# Designing a minibinder against archaeal VapC9

Target, VapC9: MQTVVLDTNALLMPFEIKMNLDLELKGLLGDFRCVVPGPLIGELKHLDHKYAKAALQLARKYDIVQTTRSGDDAVIDVAIATNGYILTNDKKLRVAARKQQIPLIFLRSSTHLILEPAD

Starting binder, 94 residues: SEARRRKMLEIADVMERTLRRSFAEMGKDPKLARDLREDVYLYLRRYEQAAGYSEEEINRRLDEFERRLAGARTLEEGRRVLDEFLREARRLAQ

The two are predicted to dock like this:
Amino acid sequence: MQTVVLDTNALLMPFEIKMNLDLELKGLLGDFRCVVPGPLIGELKHLDHKYAKAALQLARKYDIVQTTRSGDDAVIDVAIATNGYILTNDKKLRVAARKQQIPLIFLRSSTHLILEPAD
Amino acid sequence: SEARRRKMLEIADVMERTLRRSFAEMGKDPKLARDLREDVYLYLRRYEQAAGYSEEEINRRLDEFERRLAGARTLEEGRRVLDEFLREARRLAQ
């Protein structure tokens, strides 16, 4: 079973591009579970975005993993703790994940997900 | 070990499926050729860990792939170029 850690933009993505996230991840990974760092729930509650409410509902469907840091650090910390992939479209977070040898999933061509294994 | 080898093959299969999707999107919109090149780079770098590919060798293989793909006159011909490229890359990693 593969663990996928979602950041805020990953939770918005299925609504922005009308993607069935679970179907895409099933095709990519087979058996998987999605997790959301706890601090991102508060971030979503206060986010001024047309899909923030839908993203929050999606996040609450998944497992919430508590952690002490916030933002990108929370995503990194949870990925390490769960030995998971990070799904993110944020270039800064992808760079940080590579430095920690954390495998990545990200959106390509606004249509499909790409898997980048750790080195 | 057998478990490590099995995992590597599973990851390679996933990456090849996503490369075929990237190719299909490029066929619809040729401006996506840079994205396809980047996706092929990620695939070849996978083999760097296993087979010791140099950065120069990766770039040479990328250039060859692009040359062969540019010669394809149909989507079907392009798919065969991609399939042949993927088989060669996997064989060389053994």

The site combines hydrophobic target residues, including Leu28, Ile114, Leu115 and Pro117, with charged ones such as Glu24, Arg108, Glu116 and Asp119. The binder meets it with helices 1 and 2.

All structures and effects on binding here are computed, not measured. Each round makes replacements in the template, the best binder so far.

## Round 1: p.Thr18Gln/p.Glu66Met

Q: Binder Thr18 in helix 1 grazes target Leu28, His112, Leu113 and Ile114; binder Glu66 in helix 3 has no lasting contact. What do glutamine and methionine do?

A: Predicted affinity falls sharply. No reliable binding pose emerges, and the old contacts do not explain why.

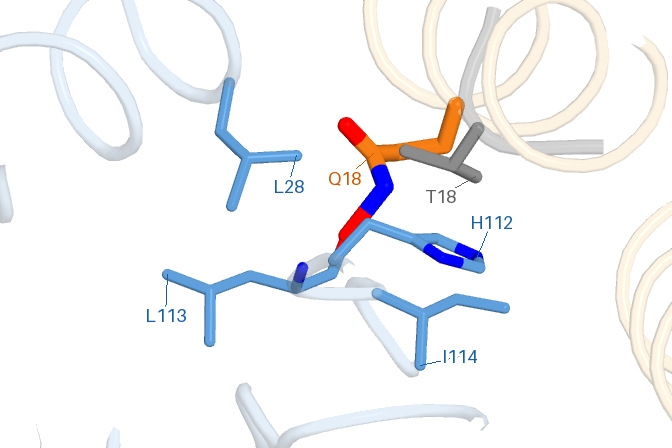
Binder p.Thr18Gln, old side chain gray and new orange, with target Leu28, His112, Leu113 and Ile114 in blue. These views use one predicted model apiece and draw its polar contacts as dashes; some don't hold up in repeat predictions, and the text doesn't count them.

## Round 2: p.Ser22Asn/p.Arg46Ile

Q: Binder Ser22 in helix 1 hydrogen-bonds to target His112, and binder Arg46 in helix 2 rests against target Pro117. How do asparagine and isoleucine fare?

A: The modelled interface deteriorates severely, leaving the binder's placement uncertain. Either replacement could be responsible.

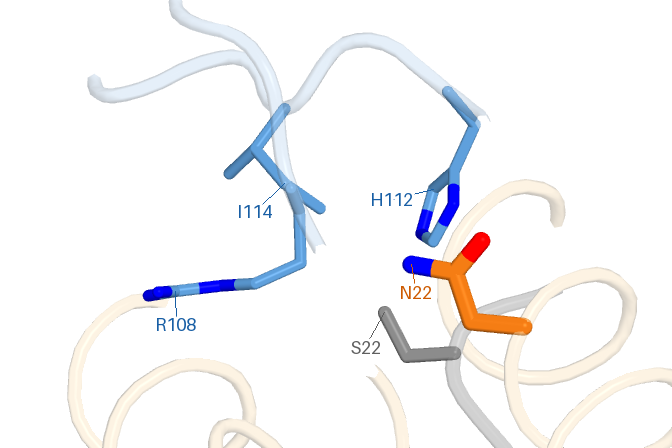
Binder p.Ser22Asn, overlaid on the template's pose, with target Arg108, His112 and Ile114.

## Round 3: p.Asp35Leu/p.Arg46Met

Q: In binder helix 2, Asp35 forms a salt bridge with target Arg108, while Arg46 touches target Pro117. What if both become hydrophobic?

A: Predicted affinity falls steeply, with no dependable pose. Leucine cannot pair with arginine's charge, a plausible cost, though methionine may contribute.

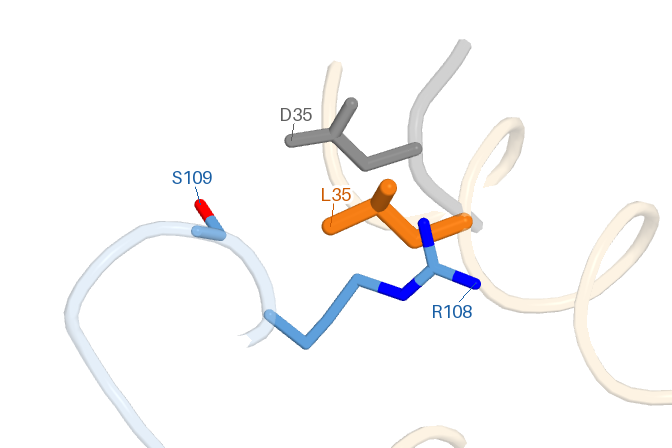
Binder p.Asp35Leu beside target Arg108 and Ser109.

## Round 4: p.Arg45Leu

Q: Binder Arg45 in helix 2 bridges to target Glu116 and Asp119 but also lies near the target's positive Arg98. What does leucine do here?

A: The modelled interface deteriorates greatly, and the pose is unresolved. This lone replacement suggests that the salt bridges outweigh any repulsion from Arg98.

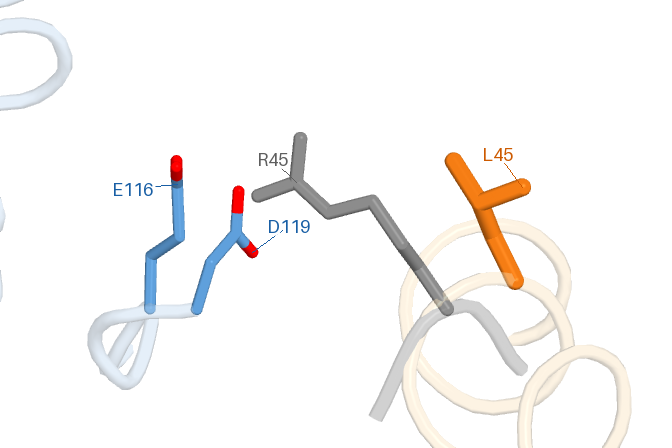
Binder p.Arg45Leu beside target Glu116 and Asp119.

## Round 5: p.Met15Leu/p.Arg45Gln

Q: Binder Met15 in helix 1 lies against target Pro117, and binder Arg45 pairs with target Glu116 and Asp119. What follows from leucine and glutamine?

A: Predicted affinity falls a long way, without a convincing pose. Glutamine's neutral amide probably cannot stand in for a charge, although leucine's share is unknown.

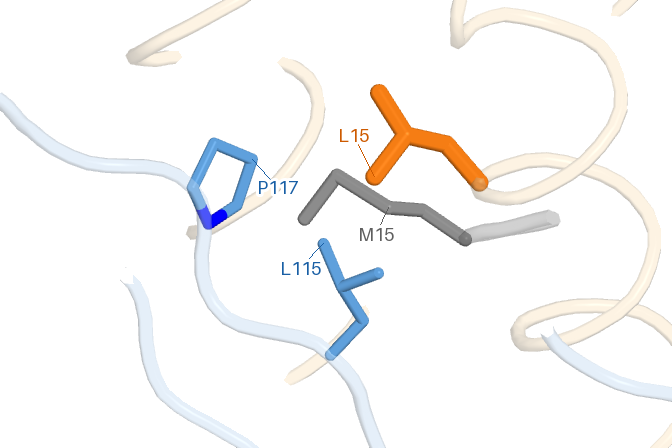
Binder p.Met15Leu with target Leu115 and Pro117.

## Round 6: p.Ile11Val/p.Leu42Asp

Q: Binder Ile11 in helix 1 contacts target Pro117; binder Leu42 in helix 2 contacts target Phe106 and Glu116. How do valine and aspartate compare?

A: The modelled interface deteriorates badly, and no clear pose remains. Aspartate may repel Glu116 and sacrifice packing, while the shorter valine may also lose contact.

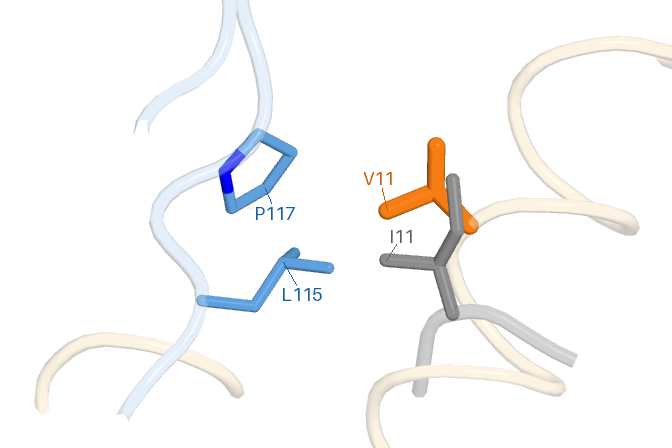
Binder p.Ile11Val with target Leu115 and Pro117.

## Round 7: p.Lys7Gln/p.Arg45His

Q: Binder Lys7 in helix 1 brushes target Gln2, and binder Arg45 bridges to target Glu116 and Asp119. What happens with glutamine and histidine?

A: Predicted affinity falls heavily, and the binder cannot be placed reliably. Histidine is shorter than arginine and mostly neutral, so lost salt bridges are again a likely, though not isolated, cause.

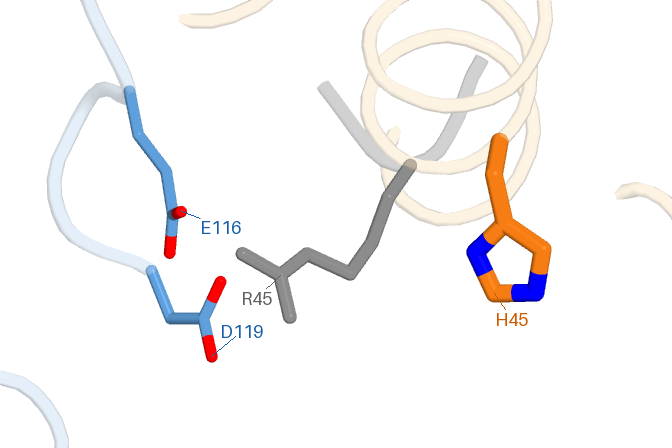
Binder p.Arg45His near target Glu116 and Asp119.

## Round 8: p.Ile11Leu

Q: Binder Ile11 sits against target Pro117. Does its isomer leucine make a difference?

A: Predicted affinity is essentially unchanged. Leucine touches target Leu115 as well as Pro117, suggesting that either hydrophobic shape fits. The starting design remains the template.

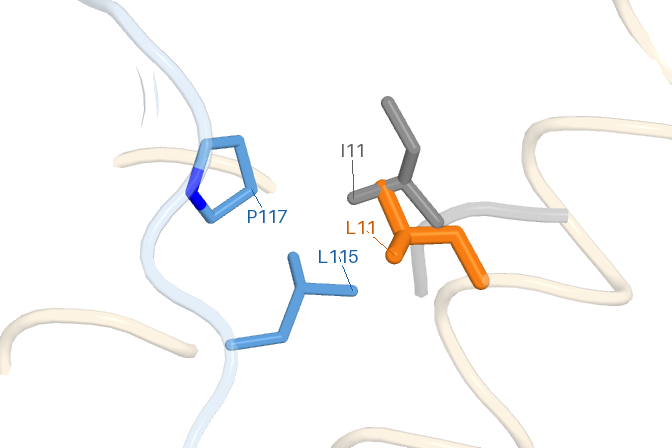
Binder p.Ile11Leu near target Leu115 and Pro117.

## Round 9: p.Thr18Gln/p.Arg46Leu

Q: Binder Thr18 skims target Leu28 and the His112 to Ile114 stretch, while binder Arg46 contacts target Pro117. What do glutamine and leucine do together?

A: The modelled interface improves, and this design becomes the template. Gln18 packs against target Ile114 and hydrogen-bonds to the backbone of target Leu115, while Leu46 keeps the Pro117 contact. Glutamine's reach and leucine's nonpolar surface may both help.

The pose also shifts. Binder Lys7 gains a hydrogen bond to the target's Asn83 backbone, and binder Ile11 and Val14 reach target Tyr85 and Leu29, respectively. Binder Arg17 leaves target Gly27, and binder Arg21 loses target Glu24 and His112.

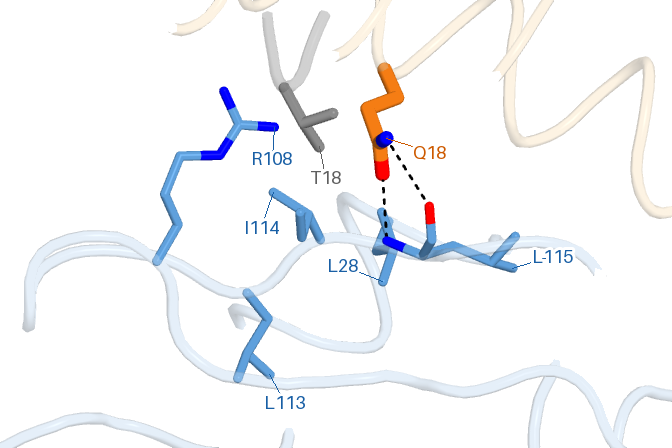
Binder p.Thr18Gln with target Leu28, Ile114 and Leu115.

## Round 10: p.Arg21Met/p.Asp35Leu

Q: Binder Arg21 in helix 1 now just reaches target Gly27. Binder Asp35 holds target Arg108 through packing, a salt bridge and a backbone hydrogen bond. How do methionine and leucine fare?

A: Predicted affinity falls drastically, with no trustworthy pose. As in round 3, removing aspartate's charge is suspect, but neither round tests it alone.

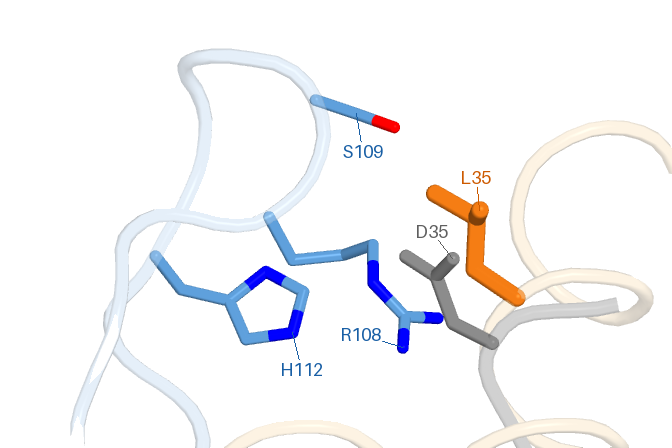
Binder p.Asp35Leu with target Arg108, Ser109 and His112.

## Round 11: p.Val14Ala/p.Glu66Met

Q: Binder Val14 in helix 1 packs against target Leu28, Leu29 and Leu115; binder Glu66 has no persistent target partner. What do alanine and methionine bring?

A: Predicted affinity rises, and both enter the template. Ala14 only grazes those leucines, and Met66 stays off the interface. Binder Gln18 gains packing with target Leu115, and binder Arg21 regains its bridge to target Glu24.

Alanine may let helix 1 settle better, though its effect is not isolated. The template now holds both replacements from round 1, so their effect appears to depend on context.

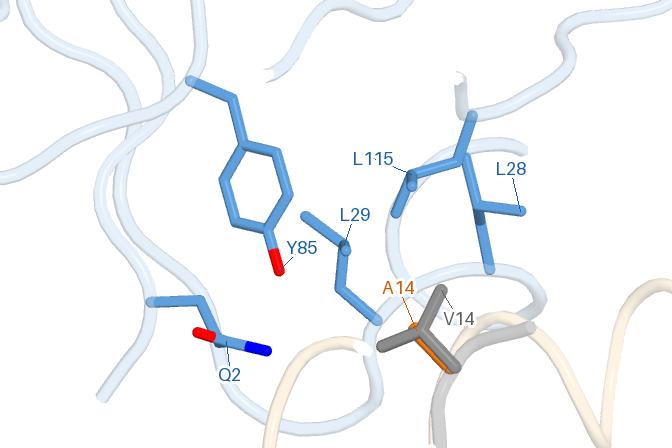
Binder p.Val14Ala facing target Leu28, Leu29 and Leu115.

## Round 12: p.Gln18Trp

Q: Binder Gln18 lies against target Ile114 and Leu115 and hydrogen-bonds to the latter's backbone. What does tryptophan do here?

A: The modelled interface deteriorates sharply, leaving no credible pose. The bulky ring probably crowds the strand and cannot reproduce the amide's hydrogen bond.

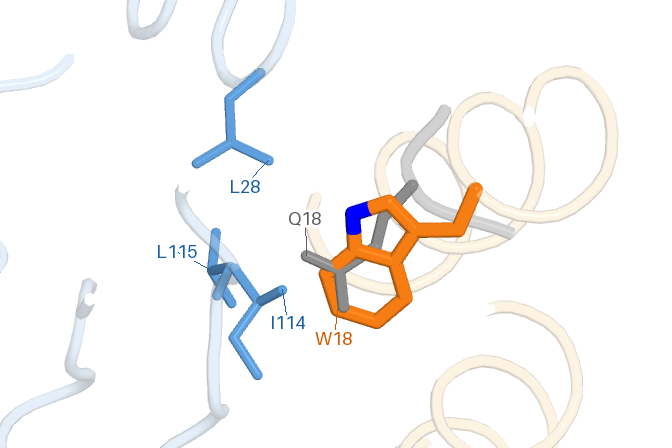
Binder p.Gln18Trp, overlaid on the template's pose, with target Leu28, Ile114 and Leu115.

## Round 13: p.Gln18Thr/p.Ser22Phe

Q: Binder Gln18 engages target Ile114 and Leu115, while binder Ser22 now lightly touches target Arg108. What if threonine returns alongside a phenylalanine?

A: Predicted affinity falls far, and the pose becomes uncertain. Threonine may be too short for the backbone bond, or phenylalanine too large for its space.

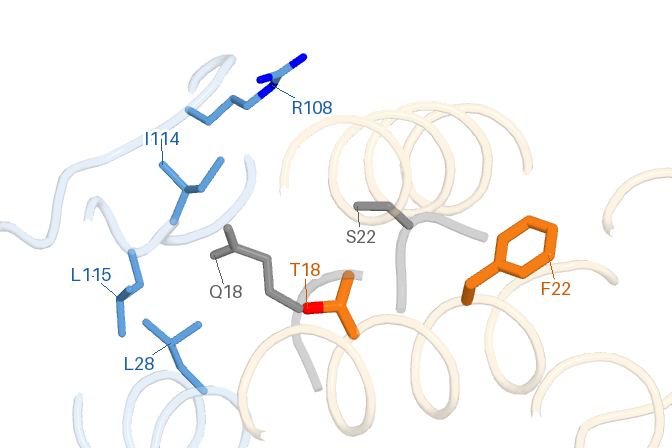
Binder p.Gln18Thr/p.Ser22Phe with target Leu28, Arg108, Ile114 and Leu115.

## Round 14: p.Gln49Ser

Q: Binder Gln49 in helix 2 hydrogen-bonds to the backbone of target Asp119. What is the effect of the shorter serine?

A: The modelled interface improves, and Ser49 joins the template. It makes no stable target contact, so the contacts do not explain the gain.

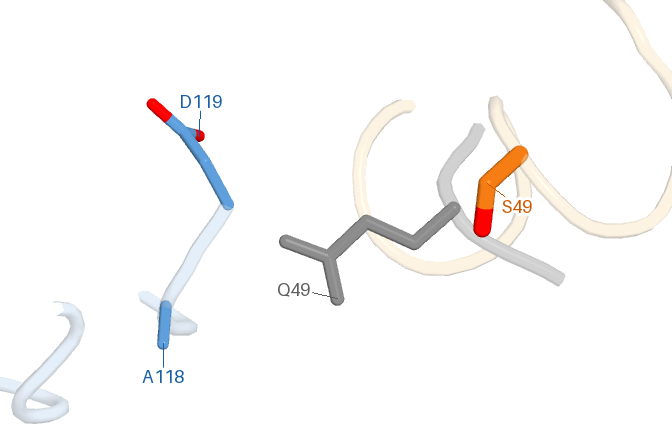
Binder p.Gln49Ser with target Ala118 and Asp119.

## Round 15: p.Glu38Lys/p.Val40Ala

Q: In binder helix 2, Glu38 forms a salt bridge with target Arg108, and Val40 has no regular target contact. What do lysine and alanine change?

A: Predicted affinity falls. Lys38 merely brushes Arg108, and Ala40 remains out of contact. Binder Asp35 loses its backbone bond to Arg108, and binder Leu46 its packing with target Pro117. Charge reversal is the likelier cause, though alanine could disturb the binder's own packing.

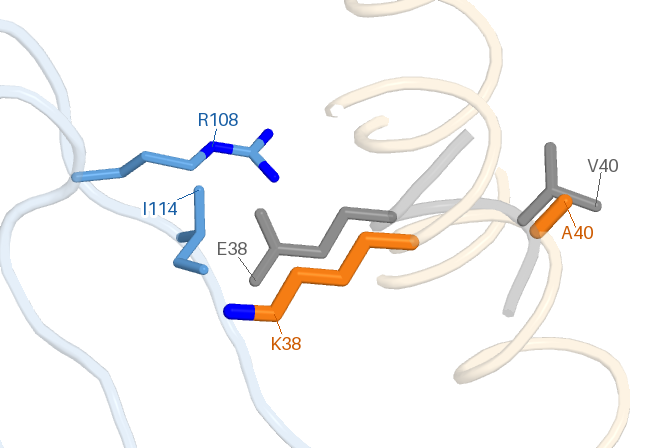
Binder p.Glu38Lys/p.Val40Ala with target Arg108 and Ile114.

## Round 16: p.Lys7Gly/p.Glu38Arg

Q: Binder Lys7 touches target Asn83 and bonds to its backbone; binder Glu38 pairs with target Arg108. How do glycine and arginine perform?

A: The modelled interface deteriorates greatly. Gly7 loses contact, and Arg38 bridges to target Glu116 but approaches the target's positive Arg98 and Arg108. Binder Ile11 and Gln18 lose some packing, while binder Arg21 and Arg45 gain some. Charge repulsion and glycine's tendency to loosen helices may both contribute.

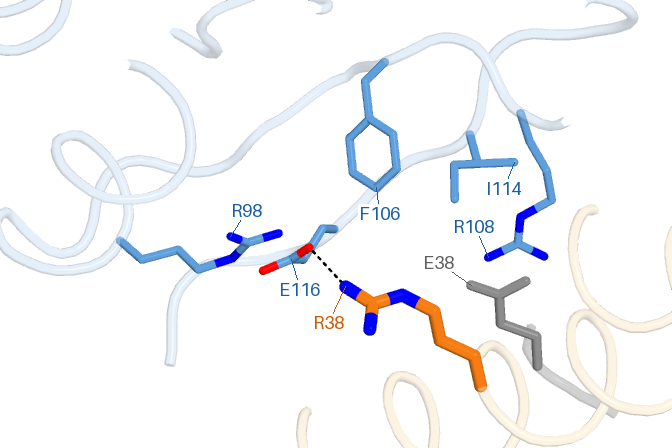
Binder p.Glu38Arg among target Arg98, Arg108 and Glu116.

## Round 17: p.Asp39Tyr/p.Leu46Ile

Q: In binder helix 2, Asp39 bridges to target Arg108, and Leu46 rests on target Pro117. What results from tyrosine and isoleucine?

A: Predicted affinity falls steeply. Tyr39 meets target Ile114, Ile46 retains Pro117, and binder Leu32 reaches target His112. This packing apparently cannot offset losing the salt bridge, binder Asp35's backbone bond to Arg108 and binder Gln18's packing with target Leu115.

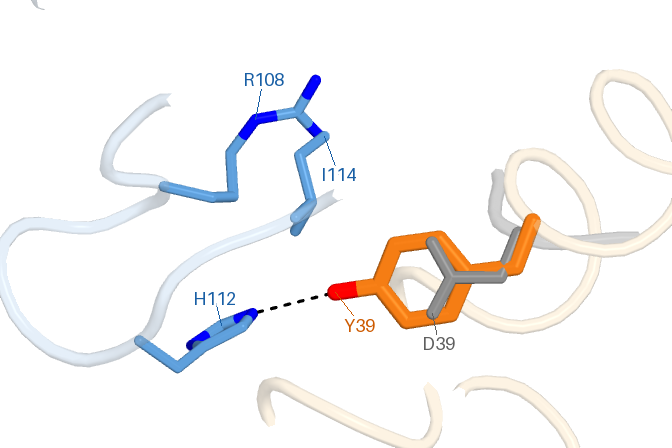
Binder p.Asp39Tyr with target Arg108, His112 and Ile114.

## Round 18: p.Ala14Tyr/p.Glu38Gln

Q: Binder Ala14 skims target Leu28, Leu29, Tyr85 and Leu115, and binder Glu38 pairs with target Arg108. What do tyrosine and glutamine do?

A: The modelled interface deteriorates severely, with no settled pose. Tyrosine may overfill the hydrophobic patch, and glutamine cannot form the salt bridge; either could account for it.

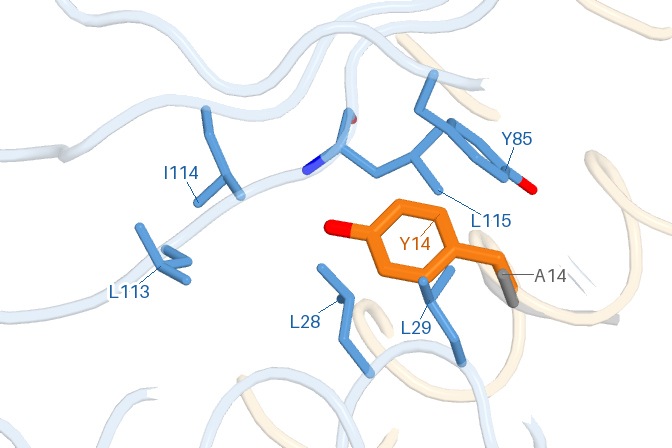
Binder p.Ala14Tyr, overlaid on the template's pose, with target Leu28, Leu29, Tyr85 and Leu115.

## What VapC9 wants from a binder

The best design comes from round 14 and carries p.Val14Ala/p.Thr18Gln/p.Arg46Leu/p.Gln49Ser/p.Glu66Met. Its interface is confidently modelled, and its predicted affinity is far above that of the start.

Final binder: SEARRRKMLEIADAMERQLRRSFAEMGKDPKLARDLREDVYLYLRLYESAAGYSEEEINRRLDEFMRRLAGARTLEEGRRVLDEFLREARRLAQ

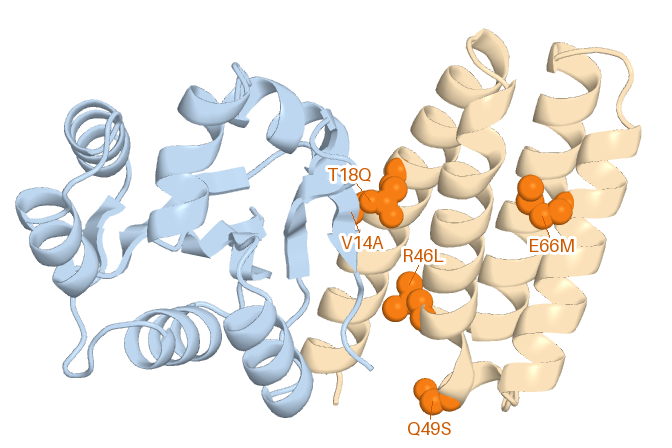
The final complex, target pale blue and binder pale orange, with side chains that differ from the start as orange spheres.

On binder helix 2, the predictions favor matched charges: acidic Asp35, Glu38 and Asp39 around target Arg108, and positive Arg45 facing target Glu116 and Asp119. Binder Leu42 and Leu46 supply nonpolar packing against target Pro117.

On binder helix 1, they favor hydrophobic residues at 11 and 15 near target Pro117, a small residue at 14, and glutamine at 18 to reach the target's Leu115 backbone. Binder Lys7 and Arg21 add polar links to target Asn83 and Glu24, respectively. The binder's Ser49 is preferred over glutamine for reasons the contacts leave open.

The predictions disfavor neutralizing or reversing those helix 2 charges, placing an acid at binder position 42, and putting large aromatic rings at 14 or 18. Single replacements support the advice on Arg45 and Gln18; the other warnings rest on paired replacements and are less certain.